# Reshaping a minibinder against flavodoxin

The starting design is a 76-residue, mostly helical minibinder that rests against a Spirochaetaceae flavodoxin, whose sequence here may be one domain of the protein.

Target: MKTLIVYGTRYGATEKAAHMLAGRIHGEIRQINLAKGSAPSPADYDLVLVGGSVYAGSIQKEVVQFCTANRHLLLRKPLGLFVCCGEEHKAREYLQNALGADLVARALALGSFGYEFDYSKMNILFRLIVRVISKTGKSEFNLREEAIRDFAAQLPKS

Starting design: MKKYSIKEMRDLLAMLAELYGIRSVYEEFIEKYGDDEGEVPGLEIVDALSDYIYNSLDPEEAREALEELEEEVEEE

This is the structural model for those sequences.
């Protein structure tokens, strides 16, 4: 089985979640961060997993663009969709608004993996801003490992 | 004066708007800079945050936070 995992991230939550997810899937896996490169065609893969982080109520536009460009393939392939967001109950809404109700309706699994940001990877000004806004001054590591496991369990095995 | 990527700042504010409710700052930043990929002096970022900080903290805490931010962006 060849699996493609395509995601958008800037601060690492969705990348870390994708890595954890890949550790639960058998076979050949290709992970692509759309902020850093172009995805290969989904046509070459048996399973496609697509995800992003919610920024200002929406998922990264490069993830949306990938889904729009490959919509016909994604409607025919085994598909999983996921988000990293703070509001677990809004995951389906975020995915539907960004990617379309048709992709969401046919996906084999929908996942809400929690959120994370690594404060230590920010420049000093950004760390100060986060400290003032969040009032904590600490990284947030709230990825939901059980949710990632449950999502992976809904996917085809070899 | 230190300068900062508009794109990186836009991404940070979008994340903070989702997690911590600073949506007005994010929206004002988008209105001013849109999808600009250039750089902005750090003092413009601090100015964009100033109203939010004064409205969210007591006056002494707000002043101290803004001073710390201003000092960071004015270093060479």
């Amino acid at each position: 089985m060849k699996t493609l995992i395509v995601y958008g991230t800037r601060y690492g939550a969705t990348e870390k979640a994708a890595h954890m997810l890949a550790g639960r899937i058998h076979g050949e896996i290709r992970q692509i961060n759309l902020a850093k490169g172009s995805a290969p065609s989904p046509a070459d893969y048996d399973l496609v997993l697509v995800g992003g982080s919610v920024y200002a109520g929406s998922i990264q536009k490069e993830v949306v663009q990938f889904c729009t460009a490959n919509r016909h393939l994604l409607l025919r392939k085994p598909l999983g969709l996921f988000v990293c967001c703070g509001e677990e109950h809004k995951a389906r809404e975020y995915l539907q608004n960004a990617l379309g109700a048709d992709l969401v309706a046919r996906a084999l699994a929908l996942g809400s993996f929690g959120y994370e940001f690594d404060y230590s990877k920010m420049n000093i000004l950004f760390r100060l801003i986060v400290r003032v806004i969040s009032k904590t001054g600490k990284s947030e590591f709230n990825l939901r490992e059980e949710a990632i496991r449950d999502f992976a369990a809904q996917l085809p095995k070899s | 004066m230190k300068k900062y990527s508009i794109k990186e700042m836009r991404d940070l504010l979008a994340m903070l708007a989702e997690l911590y409710g600073i949506r007005s700052v994010y929206e004002e930043f988008i209105e001013k800079y849109g999808d600009d990929e250039g750089e902005v002096p750090g003092l413009e970022i601090v100015d964009a945050l100033s109203d939010y900080i004064y409205n969210s903290l007591d006056p002494e805490e707000a002043r101290e936070a803004l001073e710390e931010l201003e000092e960071e962006v004015e270093e060479e």

The binder's first helix runs along the target loops carrying R10, Y11, Y55 and F117. Its third and fourth helices cover a hydrophobic target helix, from I124 to I133.

All structures and binding effects here are computed estimates that experiments would have to confirm. Each trial modifies the best design so far, called the baseline. Substitution positions always belong to the binder.

## Trial 1: I to R at position 45, L to I at position 69

Incorporating these substitutions is predicted to reduce affinity sharply. In the baseline, binder I45 and L69 rest against target L125 and L128, respectively, but the variant cannot be placed reliably. A charge beside this greasy patch may be costly, though the reshaped side chain at 69 could also contribute.

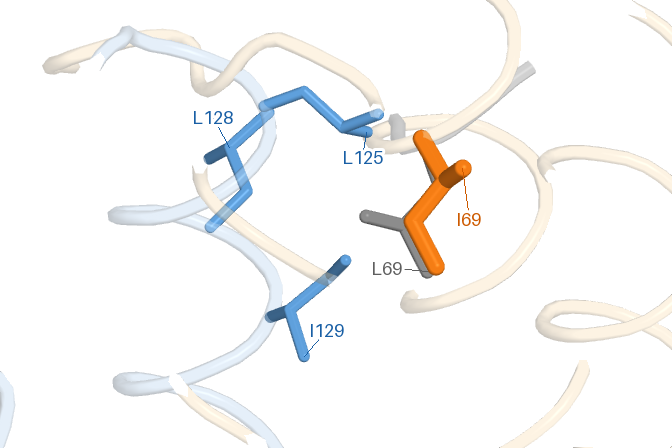
L to I at position 69, overlaid on the baseline pose, with the old side chain gray, the new one orange and target L125, L128 and I129 blue. The close-ups each come from a single predicted structure, whose polar contacts are dashed; the discussion ignores those that don't recur across predictions.

## Trial 2: E to D at position 8, L to E at position 12

Against the baseline, this variant's predicted binding is worse. The shorter D8 loses target F126. E12 gains a salt bridge to target R10 and a hydrogen bond to Y11, but gives up leucine's packing against Y11 and M122. The polar gains apparently do not repay the lost packing.

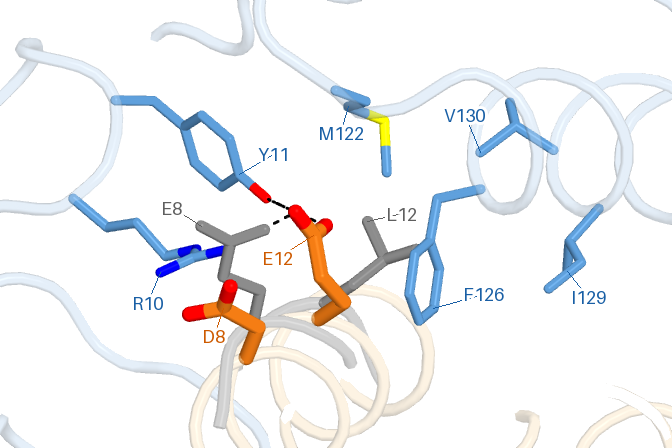
E to D at position 8 and L to E at position 12, near target R10, Y11, M122 and F126.

## Trial 3: L to Y at position 57

Think of this substitution as a predicted upgrade to binding. The binder's loop leucine only grazes target V132 and K135. Tyrosine settles against both and hydrogen-bonds to the V132 backbone, which plausibly explains the gain. Y57 joins the baseline.

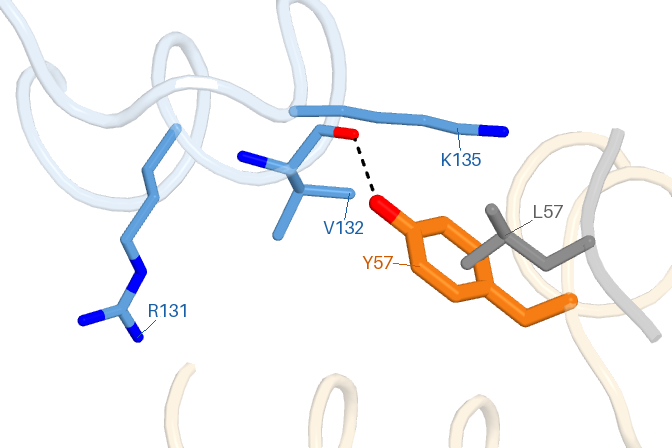
L to Y at position 57, beside target R131, V132 and K135.

## Trial 4: K to A at position 7

The predicted change in binding for this substitution is a large decrease. Binder K7 forms a salt bridge with target E62, despite sitting near the like-charged R10. Alanine cannot make that bridge, but the variant has no dependable pose, so the cause remains uncertain.

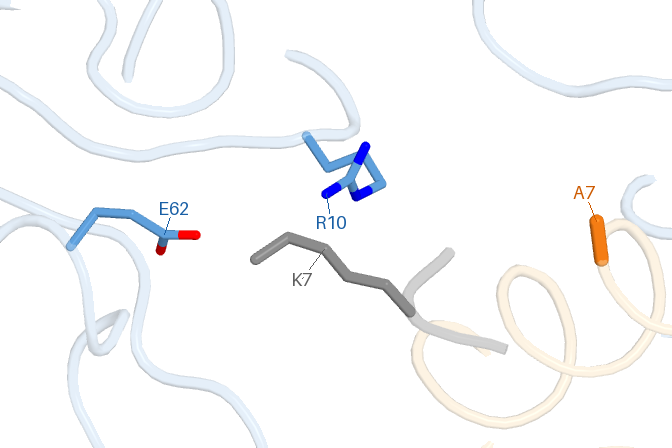
K to A at position 7, overlaid on the baseline pose near target R10 and E62.

## Trial 5: A to F at position 14, I to T at position 45

Making these substitutions is expected to weaken binding greatly, and no convincing pose emerges. Binder A14 lies against target Y55 and shares a backbone hydrogen bond with target A56, perhaps leaving no room for a ring. Threonine also makes position 45 more polar beside target L125. Either could be responsible.

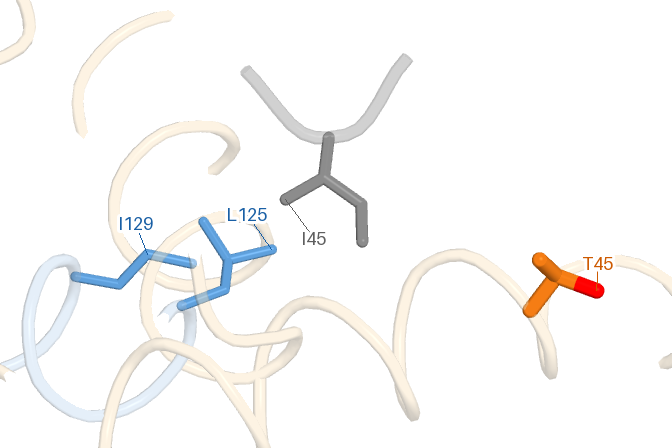
I to T at position 45, overlaid on the baseline pose near target L125 and I129.

## Trial 6: L to F at position 12, E to N at position 18

Compared with the baseline, this variant is predicted to bind less well. F12 keeps most of leucine's partners but loses target Y11. N18 trades hydrogen bonds to target Y94 and the G57 backbone for one to the V54 backbone, suggesting that glutamate's reach matters.

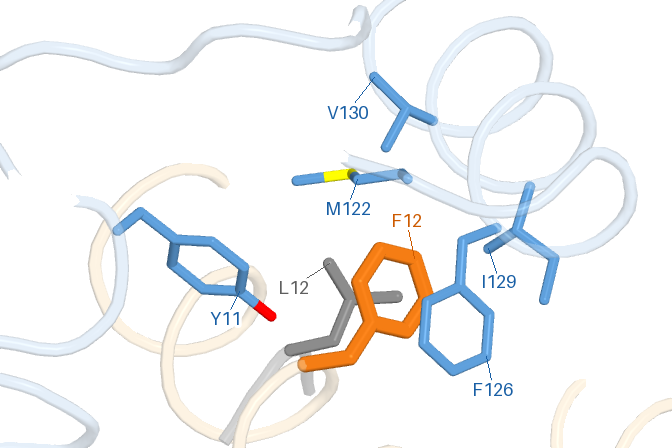
L to F at position 12, among target Y11, M122, F126, I129 and V130.

## Trial 7: R to Y at position 23, A to I at position 48

This pair counts as an upgrade to modelled binding. In the binder's second helix, R23 only brushes target A56 and G57, whereas Y23 packs against A56. I48 makes no lasting target contact, so any contribution is probably indirect. Both enter the baseline.

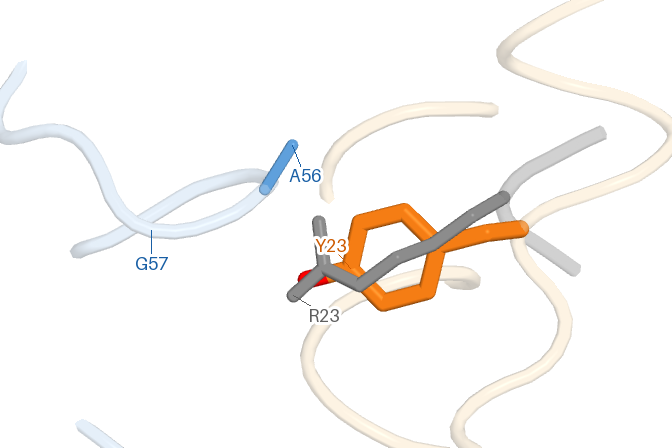
R to Y at position 23, beside target A56 and G57.

## Trial 8: Y to I at position 52, V to Q at position 73

The computed effect on binding here is a decrease. Binder Y52 covers target V132 and I133, and binder V73 meets target L125. Neither replacement holds a steady contact, likely leaving the hydrophobic helix less well covered.

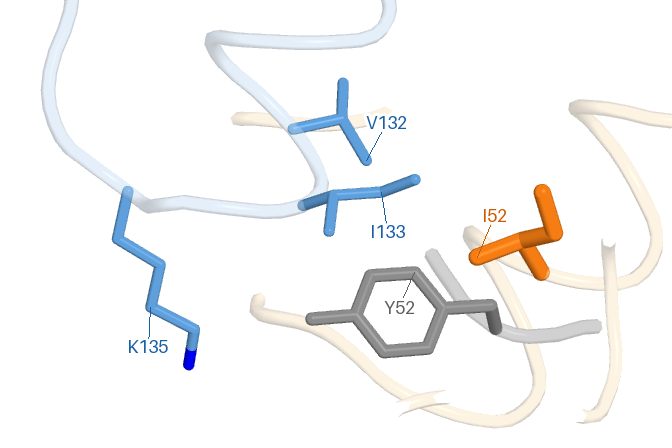
Y to I at position 52, near target V132, I133 and K135.

## Trial 9: D to N at position 11, E to D at position 68

Introducing these substitutions is predicted to lower affinity. Neutral N11 loses the salt bridge to target R10. D68 keeps its charge but is shorter, losing the bridge to target R131 and scarcely reaching L128. Both charge and length may matter.

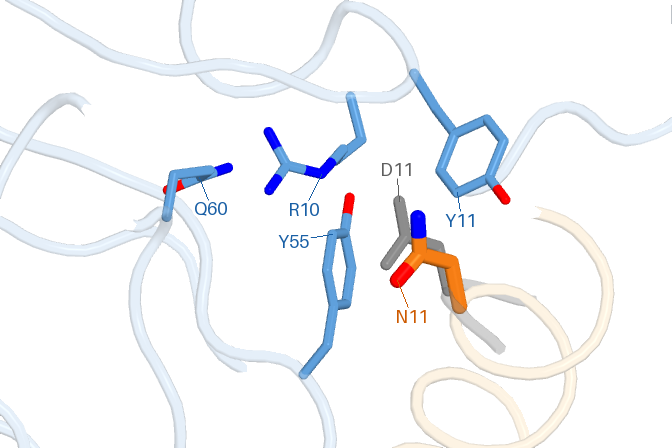
D to N at position 11, near target R10, Y11 and Y55.

## Trial 10: L to I at position 19, Y to W at position 20

Set against the baseline, this variant's modelled binding is far worse. I19 keeps target Y115 and F117 and adds F141. W20 also reaches F141, but loses tyrosine's packing against target F117 and I133 and its hydrogen bond to E140. That points toward position 20, without isolating it.

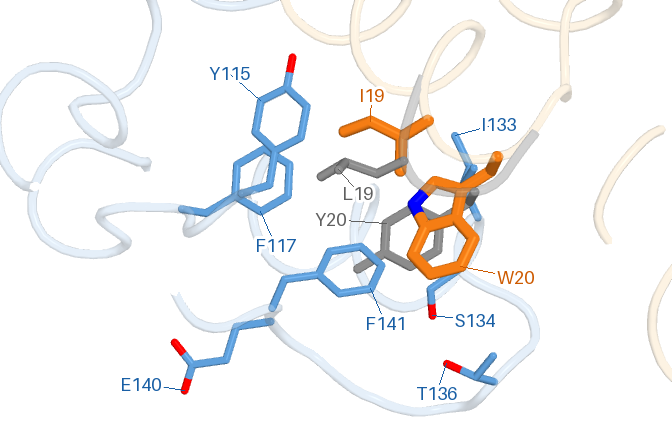
L to I at position 19 and Y to W at position 20, among target Y115, F117, I133, E140 and F141.

## Trial 11: E to K at position 18

Consider this substitution a large downgrade to predicted binding. Lysine finds a salt bridge with target E87 but gives up the hydrogen bonds to target G57 and Y94. The backbone bond between binder A14 and target A56 also disappears. Glutamate seems to anchor this stretch of helix in a way the new bridge cannot.

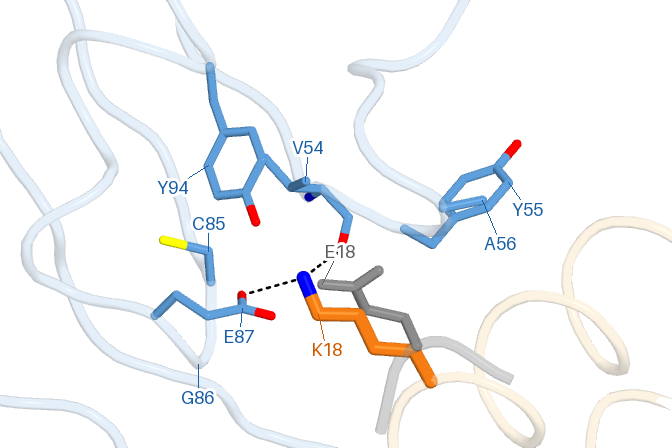
E to K at position 18, near target V54, Y55, E87 and Y94.

## Trial 12: A to E at position 14, Y to L at position 57

For this pair, the expected change in binding is a steep decrease. E14 touches target Y55 and A56 but loses the backbone hydrogen bond, possibly because its bulk prevents a close approach. L57 gives up the bond to target V132 and rests against K135 and T136.

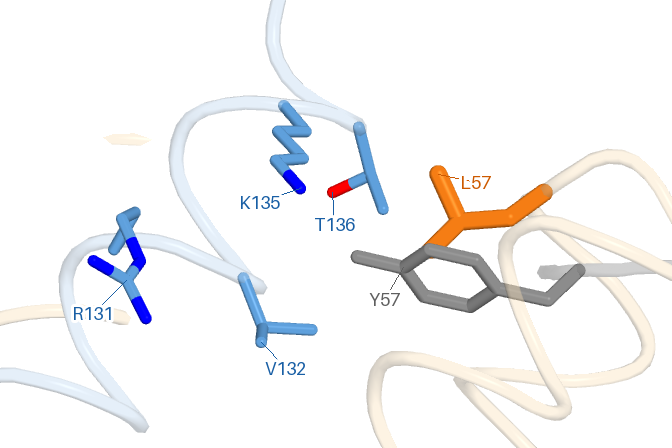
Y to L at position 57, near target V132, K135 and T136.

## Trial 13: Y to N at position 4, Y to D at position 57

Incorporating both substitutions is predicted to reduce affinity. N4 still meets target L125, but D57 loses tyrosine's hold on target V132 and K135. Nearby, binder Y52 leaves target I133. Aspartate may be too short and polar for this spot, even with a target lysine in the area.

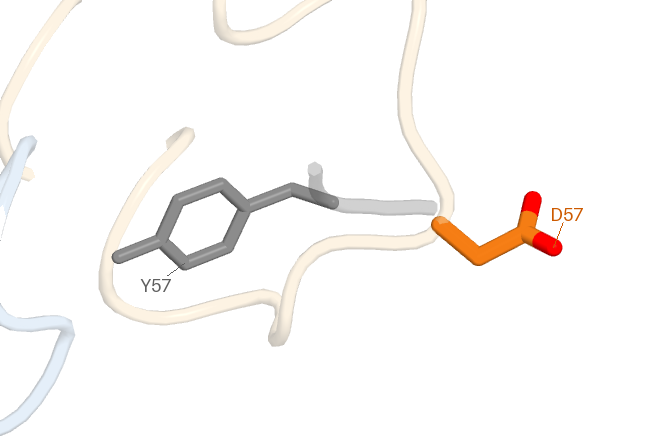
Y to D at position 57, with the old binder overlaid on the new pose and no target residue close enough to draw.

## Trial 14: D to E at position 11, M to A at position 15

This variant's computed binding falls below the baseline's. E11 still touches target R10 but loses the salt bridge, so charge alone seems insufficient. A15 retains target Y11, Y55 and F117 as neighbors, though it presumably fills the space between their rings less fully than methionine.

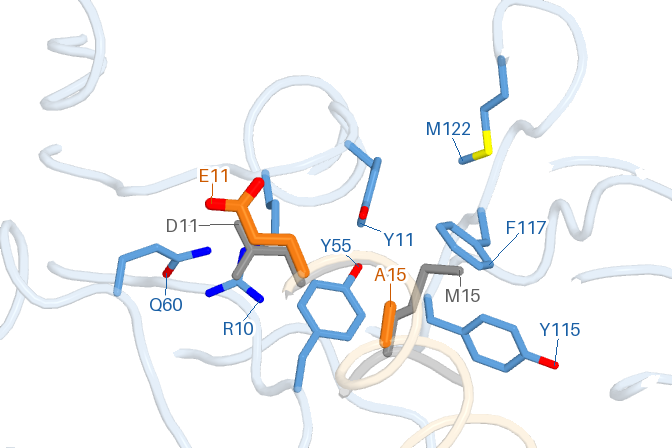
D to E at position 11 and M to A at position 15, near target R10, Y11, Y55 and F117.

## Trial 15: K to E at position 7, Y to R at position 52

Think of this pair as roughly neutral for predicted binding, leaving the baseline unchanged. E7 exchanges the salt bridge with target E62 for one with R10, while R52 only skims target I133. A gain may offset a loss. Given the alanine result, position 7 may need a charged partner more than a particular sign.

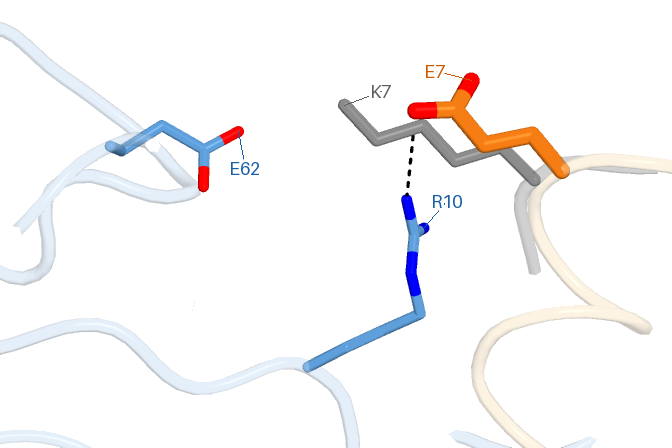
K to E at position 7, near target R10 and E62.

## Trial 16: A to G at position 14, Y to L at position 57

The predicted change in binding is an increase, and both substitutions are kept. G14 preserves the backbone bond to target A56, L57 meets target K135 and T136, and binder E18, L19 and Y20 gain packing partners.

This variant differs from trial 12 only at position 14, so glycine is clearly favored over glutamate, probably because it lets the backbones sit close. Its advantage over alanine is not tested alone.

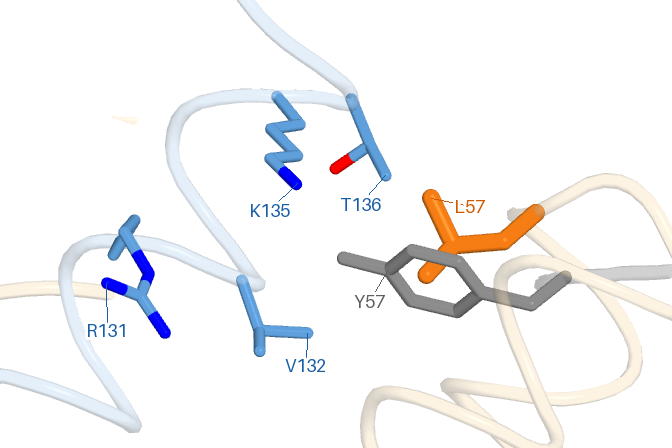
Y to L at position 57, beside target V132, K135 and T136.

## The resulting design

The best design comes from trial 16 and is predicted to bind far better than the start. It carries A to G at position 14, R to Y at position 23 and A to I at position 48. Position 57 is back to leucine.

Final design: MKKYSIKEMRDLLGMLAELYGIYSVYEEFIEKYGDDEGEVPGLEIVDILSDYIYNSLDPEEAREALEELEEEVEEE

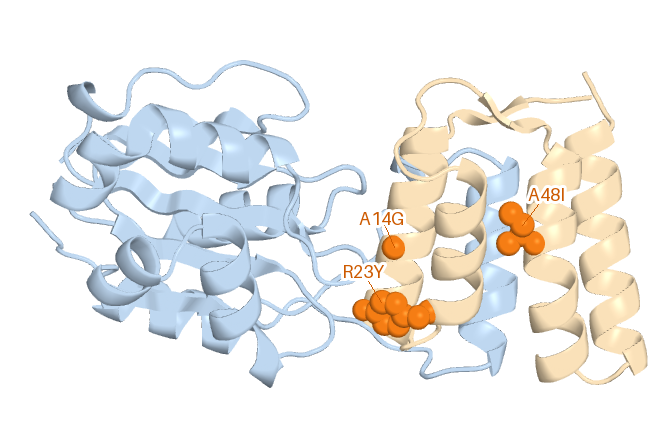
The final complex, with the target pale blue, the binder pale orange and side chains that differ from the start as orange spheres.

## What this target wants

The predictions favor a first helix with a tiny residue at 14, against target A56, and glutamate at 18 to hydrogen-bond with target G57 and Y94. Aspartate at 11 pairs with target R10, and position 7 appears to suit a salt-bridging residue. Binder L12, M15, L19 and Y20 supply packing against the target's aromatic surface.

Elsewhere, the favored designs set Y23 against target A56 and keep hydrophobic side chains at 45, 52, 69 and 73, with E68 reaching target R131. Position 57 accommodates tyrosine or leucine, depending on context.

Many of these preferences come from paired substitutions and remain tentative. Together, they argue against bulk at 14, charge reversal at 18, tryptophan at 20 and polar replacements along the target's hydrophobic helix.